# Nanobody recognition of a strand and helix on a receiver domain

The site on the cyclic-phosphate processing Receiver domain-containing protein posed a mixed chemical problem. A strand offered backbone groups for hydrogen bonding, while the neighbouring helix set carboxylates beside small nonpolar side chains. A nanobody had to cover the greasy surface without leaving the polar groups unpartnered.

Target sequence: MKIYLDDERQTPPGWIRTYWPDEVIALLEAGGVEQISLDHDLGDDARGTGYDVILWIEEAVALQGFCPPQIHIHSANASAVEKMRAGVQAINRLARDNGCRQPTDNRGH

Starting nanobody: EVQLVESGGGVVQPGGSLRLSCAASGFIFSGTIMYWYRQAAGIERELIASIYEDGETSYVDSVKGRFTISRDNSENTMYLQMNSLRAEDTGLYYCAALIYVSSSRRRPTIYWGQGTLVTVSS

This is the structural model for those sequences.
Amino acid sequence: MKIYLDDERQTPPGWIRTYWPDEVIALLEAGGVEQISLDHDLGDDARGTGYDVILWIEEAVALQGFCPPQIHIHSANASAVEKMRAGVQAINRLARDNGCRQPTDNRGH
Amino acid sequence: EVQLVESGGGVVQPGGSLRLSCAASGFIFSGTIMYWYRQAAGIERELIASIYEDGETSYVDSVKGRFTISRDNSENTMYLQMNSLRAEDTGLYYCAALIYVSSSRRRPTIYWGQGTLVTVSS
Repeated sequence: MKIYLDDERQTPPGWIRTYWPDEVIALLEAGGVEQISLDHDLGDDARGTGYDVILWIEEAVALQGFCPPQIHIHSANASAVEKMRAGVQAINRLARDNGCRQPTDNRGH
Repeated sequence: EVQLVESGGGVVQPGGSLRLSCAASGFIFSGTIMYWYRQAAGIERELIASIYEDGETSYVDSVKGRFTISRDNSENTMYLQMNSLRAEDTGLYYCAALIYVSSSRRRPTIYWGQGTLVTVSS
């Protein structure tokens, strides 16, 4: 399945809507998640941001052998996007050590 | 005690319809995000539909336009109307609920029903 984390934007067709990082994390733990697309700013930083999902995935890959989904970032917050992209790169390196492979996108790479 | 009890599964021909029900108890249903998952033999359990407490729904591509998730908060019941059923829809269908055990924790748990079997065969 494909998970969309956003508090404002309309969910794309075929994506499962979520509003908070803890919802995404619960679905990731339940399994069957192929792709996620993360906004960063969710309207209450004390409850969390999209970066919290990336941090959880990185830890799960490193400590539990979790195989991560394909991770997209759709935030307009440029500084947040840079730290989130760095986290995704770290996740992808760790996933190769677990024998996991990055899913191909529609272009086949 | 959280309980989720699915019903309505059975054998149906391709193109047929079924309506699944999930009776819920032991939590505040009207404030809870609910899901339908399915599991075909030898395959990881997959989420197919979600419904928020306010009735907002989401579907995966494979069921969109054929399945309809709904809820009746007065009856503590969630439904899945399945139309235009295909052989690949065969599997065990689970009701699931995202429940916060403690409001101070912000770490919800997904609770599962036992599943109801749907078989689509000619």

All structures and outcomes here are model predictions, not experimental results. Numbering is sequential along each chain and follows no antibody scheme.

At the outset, binder L47, S58 and V60 gathered around target I16 on the strand, and binder Y52 and E56 met target Y19 just beyond it. Binder I33, Y35, W112 and several CDR3 residues lined the target helix from D22 to A30. Each round applied its swaps to the baseline, the best design up to that point.

## Around the target's Y19 and the helix carboxylates

Round 1 tested I33V/Y52K, which was predicted to be strongly affinity-reducing. Binder I33 had rested against target E23, while Y52 had lain against target Y19 and hydrogen-bonded to E23 and the R17 backbone. The variant could not be placed reliably on the target. A flexible lysine may have been a poor substitute for the ring, though the round did not separate the swaps.

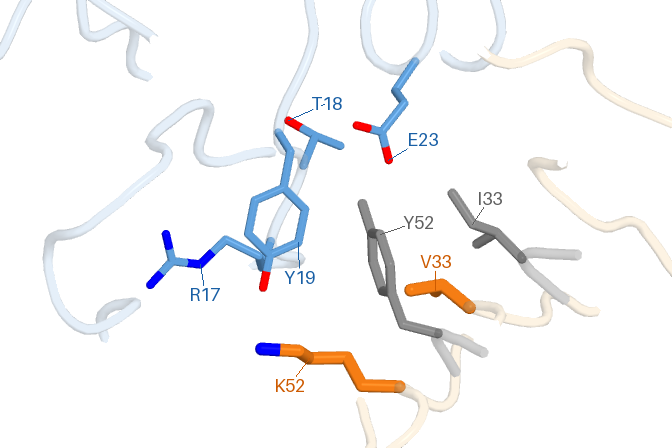
Y52K and I33V near target R17, T18, Y19 and E23, with old side chains in gray, new ones in orange and target residues in blue. These views use one predicted model apiece and draw its polar contacts as dashes; the description keeps to bonds found in a majority of the models.

After Y35L/Y100R in round 2, the binder was expected to hold the target far more loosely than the baseline did. Binder Y35 had covered target L27, and Y100 had hydrogen-bonded to target D22 and R47. With both tyrosines replaced together and no trustworthy complex to inspect, the loss could not be assigned to either.

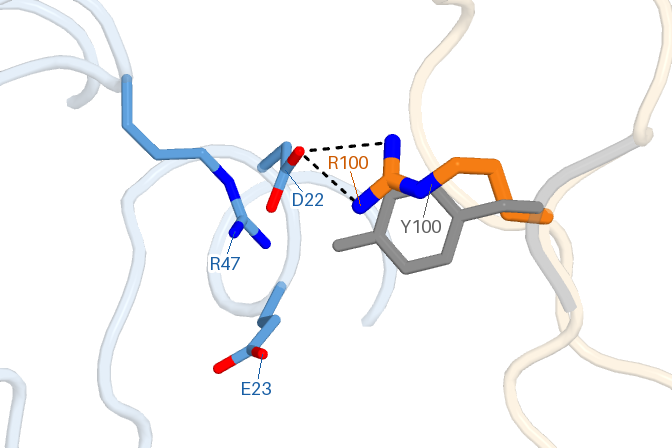
Y100R beside target D22, E23 and R47.

For the E56S variant of round 3, the computed strength of binding shrank sharply. The glutamate had both leaned on target Y19 and hydrogen-bonded to it; serine, presumably too short, kept no lasting contact. Other contacts shifted too. Binder Y35 left target L27 for a hydrogen bond to E23, and binder D61 gained one to the target's G14 backbone, while binder E44 and S58 lost their contacts with target G32 and I16, respectively.

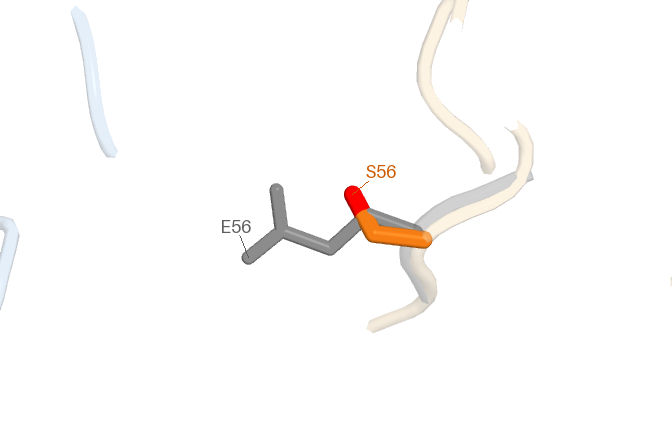
E56S, with the old binder laid onto the new pose and no target residue close enough to draw.

Round 4 introduced R105P, predicted to be affinity-enhancing. Neither residue at this CDR3 position touched the target consistently, so the contacts did not explain the gain. Proline restricts the backbone and may have steadied a useful loop shape. The swap entered the baseline.

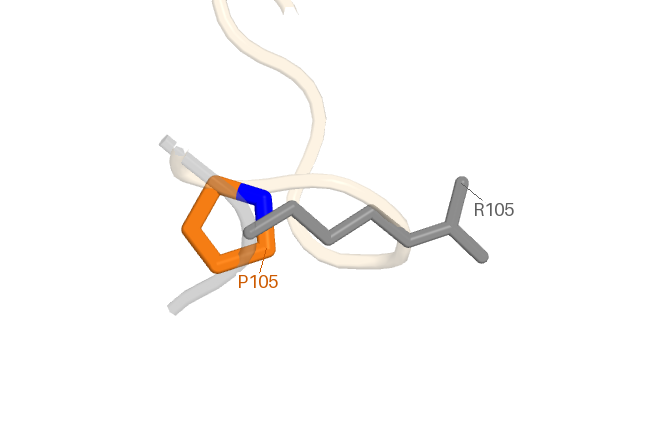
R105P, with no target residue close enough to draw.

After I33K/Y100K in round 5, the modelled grip was much looser than the baseline's. Binder K33 still lay against target E23 and added a salt bridge to it, and binder Y37 reached target A30. K100, however, lost the tyrosine's bonds to target D22 and R47 and found no steady partner. The new ion pair apparently could not offset that loss, or carried its own cost in shedding water.

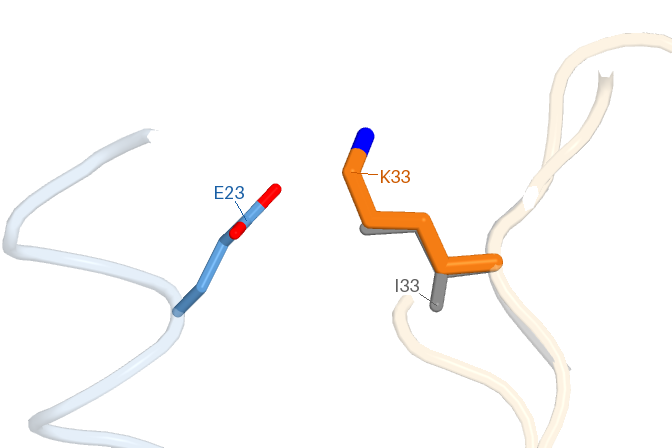
I33K beside target E23.

For S50T/E56D in round 6, predicted binding strength fell steeply. Binder S50 had only grazed target I16, whereas E56 had been bonded to target Y19. No dependable binding geometry emerged. Aspartate keeps the charge but shortens the reach, which would fit the result with serine, although the branched threonine may also have interfered.

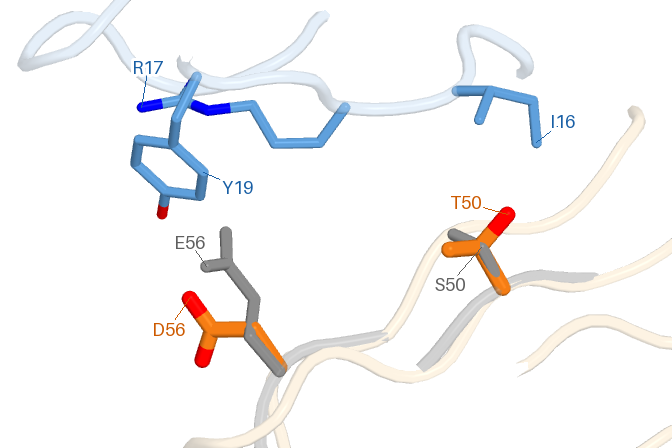
E56D and S50T near target I16, R17 and Y19, with the variant laid onto the earlier design's pose.

## Along the helix face and the adjoining strand

Round 7 paired I33Y with R107L, a combination computed to be strongly affinity-reducing. Binder I33 had touched target E23, and R107 had formed a salt bridge with target E29. The variant's position on the target was uncertain. Leucine could not replace the ion pair, and tyrosine may have crowded position 33; either could have contributed.

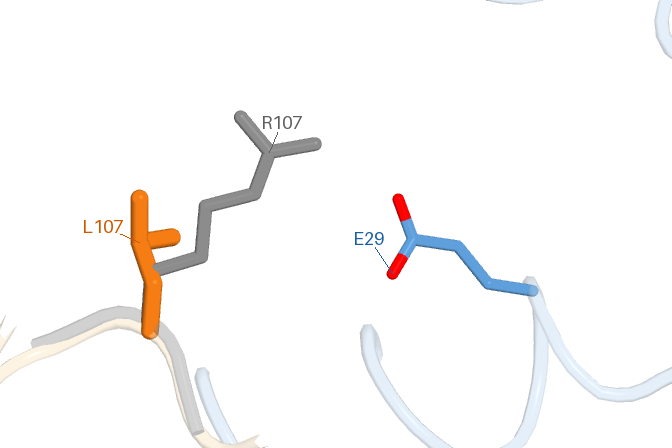
R107L beside target E29.

After I28T/I33V in round 8, the binder was predicted to hold on about as tightly as the baseline, which was retained. Position 28 had no regular contact before or after, and the smaller V33 merely brushed target E23. Trimming position 33 thus seemed tolerable, making Y52K the likelier source of the loss in round 1.

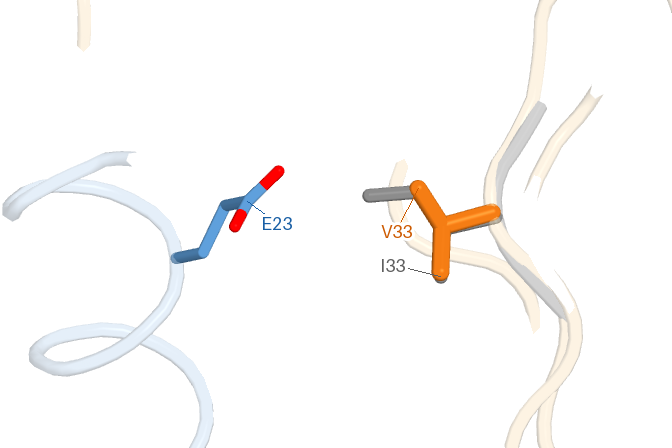
I33V beside target E23.

For the E56F/R107K variant of round 9, expected binding strength dropped greatly. The baseline had linked binder E56 to target Y19 and binder R107 to target E29, but the variant gave no credible arrangement. Lysine at least preserved a positive charge, whereas phenylalanine could not supply the glutamate's hydrogen bond, so suspicion fell more on E56F, without proof.

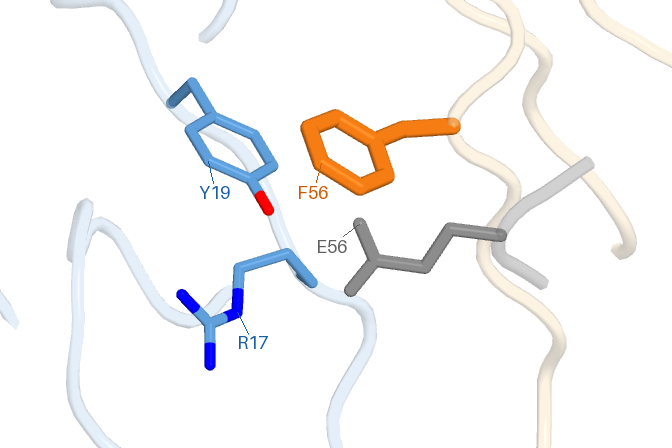
E56F near target R17 and Y19.

Round 10 brought Y35H/S50N, predicted to reduce affinity severely. Where serine had skimmed target I16, binder N50 hydrogen-bonded to the target's R17 backbone, and binder S58 also settled against R17. On the helix, however, H35 scarcely reached target L27, and binder I110 lost touch with it. An extra polar bond seemingly did not repay the lost nonpolar cover.

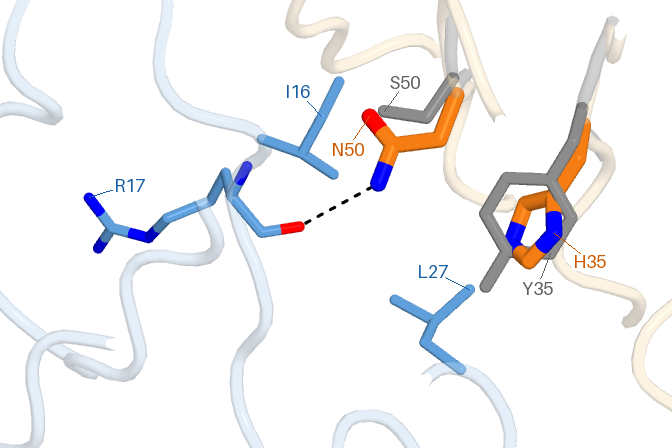
S50N and Y35H near target I16, R17 and L27.

After E56R/I110P in round 11, the computed hold was far weaker than the baseline's. Binder E56 had engaged target Y19, and I110 had covered target A26 and L27; the new contacts could not be read with confidence. One swap reversed a charge and the other constrained the backbone while removing its amide hydrogen, both plausible disruptions.

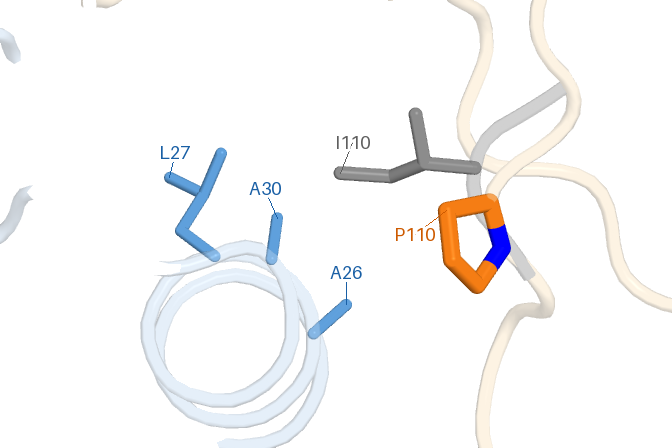
I110P near target A26, L27 and A30.

## CDR2 and CDR3 across the target's R17 to R47 surface

For the Y52F/Y100R variant of round 12, the predicted strength of binding grew. Binder F52 gave up the tyrosine's hydrogen bonds but lay against target R17 and Y19, suggesting that the ring mattered more than its hydroxyl. R100 formed a salt bridge with target D22 in place of the tyrosine's bonds, despite the like charge of target R47 nearby. Both swaps were carried forward, their shares of the gain unresolved. In hindsight, Y35L became the more probable liability in round 2.

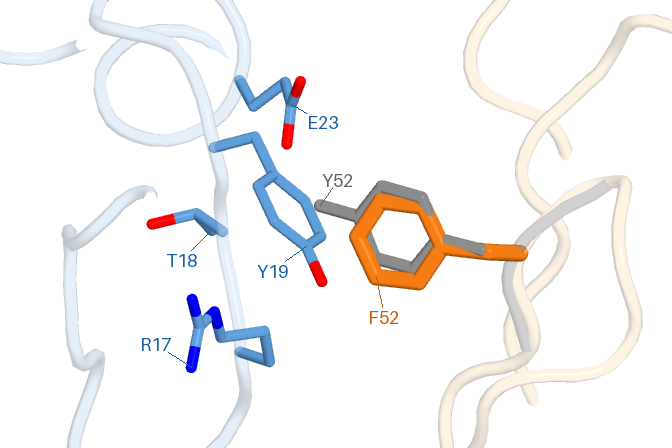
Y52F near target R17, T18, Y19 and E23.

Round 13 tested I99L/P108A, which was modelled as affinity-enhancing. Position 99 made no persistent contact in either form. Binder P108 had pressed on target D22, whereas A108 only skirted D22, A26 and E29, and binder I110 lost its contact with target L27. These lighter contacts did not explain the improvement, which may have reflected a more comfortable CDR3 conformation. Both swaps joined the baseline.

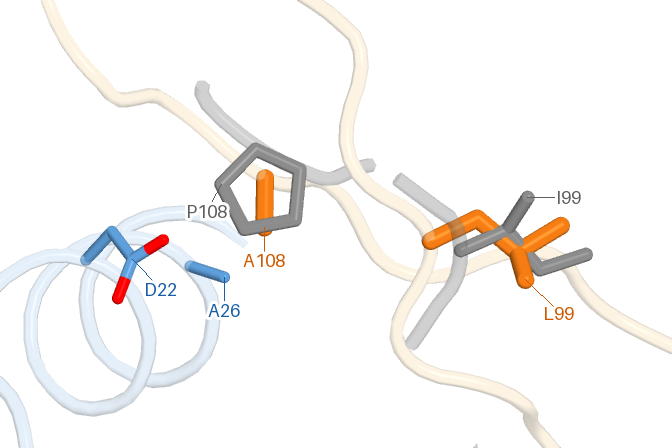
P108A and I99L near target D22 and A26.

After F52Q/L98Y in round 14, the binder was expected to hold on much less tightly than the baseline. Binder F52 had covered target R17 and Y19, and L98 had fitted against target E23 and A26. No convincing complex resulted. Losing a flat nonpolar face at one position and adding bulk at the other could each have spoiled the fit.

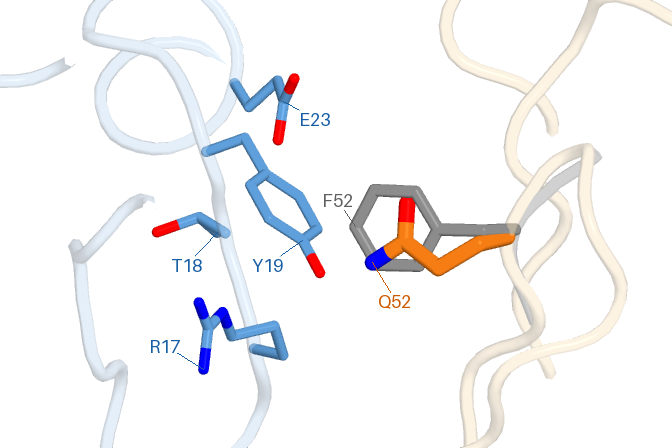
F52Q near target R17, T18, Y19 and E23, with the variant laid onto the earlier design's pose.

For R106Q/A108I in round 15, modelled binding strength shrank markedly. Binder R106 had lain against target R47 despite their shared charge, as stacked arginines sometimes do; Q106 only brushed target D22. Binder I108 made fuller contact than alanine, against target D22 and E23, and I110 regained target L27. The loss may have come from removing the arginine or from shielding carboxylates with a group unable to bond to them.

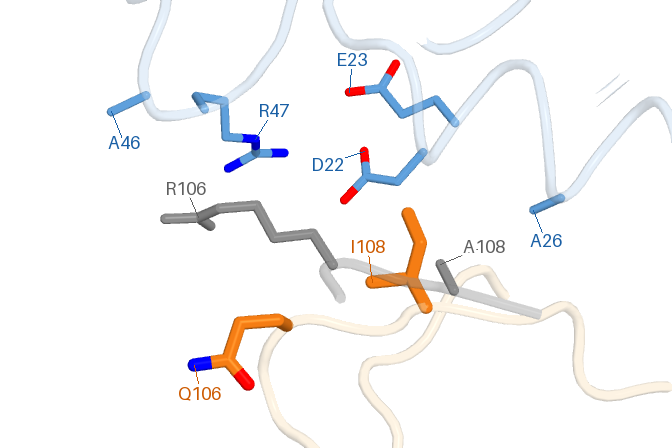
A108I and R106Q near target D22, E23, A26, A46 and R47.

Round 16 combined S58M with R106Y, and the prediction was a large reduction in affinity. Binder S58 had sat against target I16 and hydrogen-bonded to the R17 backbone, while R106 had flanked target R47. The variant had no well-defined placement. Methionine lacks the hydroxyl and needs more room beside the strand, but this round also shared the loss of R106 with the previous one.

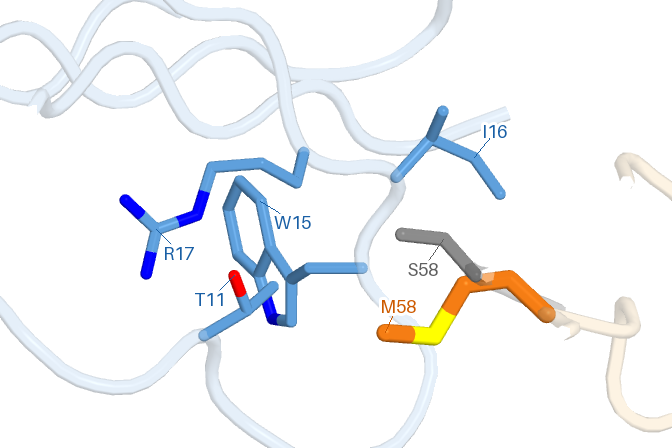
S58M near target T11, W15, I16 and R17.

After F52I/L98N in round 17, the predicted grip was far looser than the baseline's. The swaps removed the ring facing target R17 and Y19 and put a polar amide where leucine had met target E23 and A26. No reliable structure showed what replaced those contacts. As in round 14, the two positions changed together, so their separate importance stayed open.

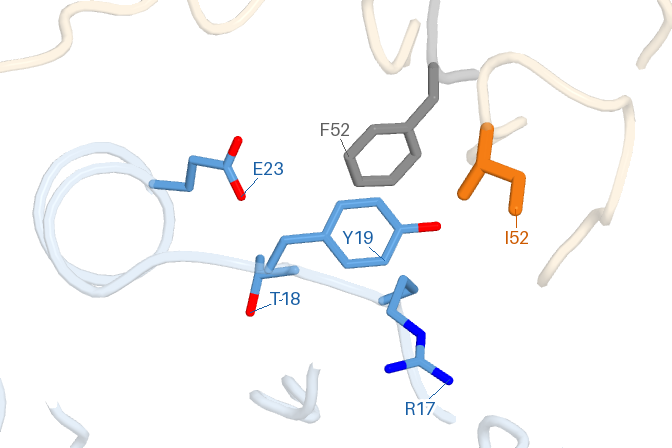
F52I near target R17, T18, Y19 and E23.

For the R100N variant of round 18, computed binding strength fell heavily. The salt bridge from binder R100 to target D22 gave way to a glancing touch. Although asparagine also removed the like charge near target R47, this single swap suggested that the ion pair was worth more than the repulsion cost.

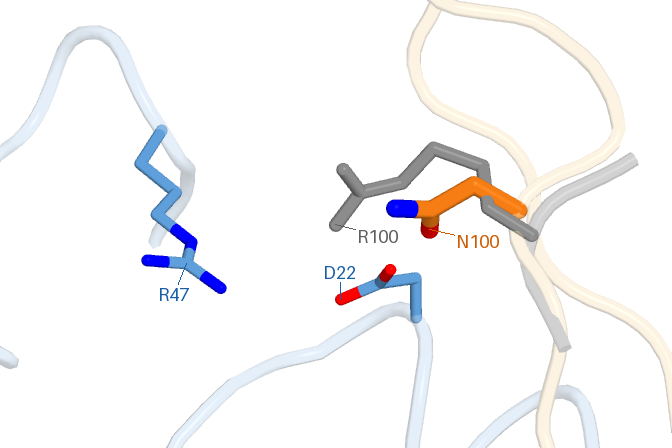
R100N near target D22 and R47.

## The nonpolar patch at the target's L27

Round 19 tested Y35E, predicted to be strongly affinity-reducing. The binder's tyrosine had rested on target L27, and the glutamate variant could not be positioned with any assurance. A carboxylate was probably ill suited to a leucine surface on an already acidic helix. Together with the leucine and histidine variants, this pointed to a preference for a large aromatic side chain.

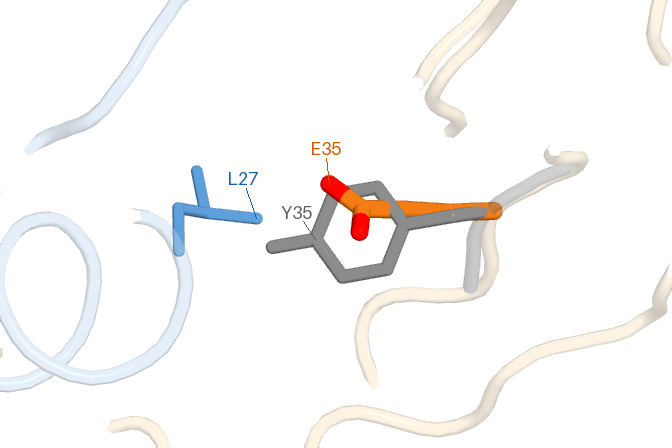
Y35E near target L27, with the variant laid onto the earlier design's pose.

## The interface as a whole

The best design was the baseline reached in round 13, carrying Y52F/I99L/Y100R/R105P/P108A. It was predicted to bind far better than the starting nanobody, with a confidently modelled interface.

Final sequence: EVQLVESGGGVVQPGGSLRLSCAASGFIFSGTIMYWYRQAAGIERELIASIFEDGETSYVDSVKGRFTISRDNSENTMYLQMNSLRAEDTGLYYCAALLRVSSSPRRATIYWGQGTLVTVSS

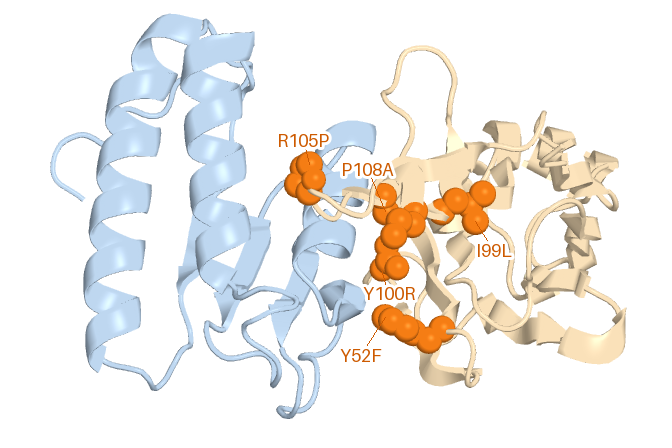
The whole final complex, with the target in pale blue, the binder in pale orange and side chains that differ from the start as orange spheres.

Along the strand and the loop after it, the predictions favored an aromatic ring at binder position 52 against target R17 and Y19, glutamate at 56 reaching Y19, and, less certainly, a small hydrogen-bonding serine at 58. Binder L47 and V60 around target I16, W112 on target A30, and the salt bridges from binder D61 and E44 to target K2 and R101 also furnished the interface, but were never varied.

Along the helix, they favored tyrosine at binder position 35 over target L27 and arginine at 100 paired with target D22. Charge alone seemed insufficient there, since lysine found no partner. Aliphatic residues at binder positions 33, 98 and 110 completed the cover, with valine tolerated at 33. The preferred CDR3 had leucine at 99, proline at 105, arginines at 106 and 107, and alanine at 108, though of these only the proline was tested alone.

The predictions argued against shortening binder E56, placing an acid at 35 or putting a short neutral residue at 100. Paired swaps also cautioned against losing the ring at 52 or adding bulk beside the target's carboxylates. On this surface, a new contact was no assurance of stronger predicted binding when an established one was lost along the way.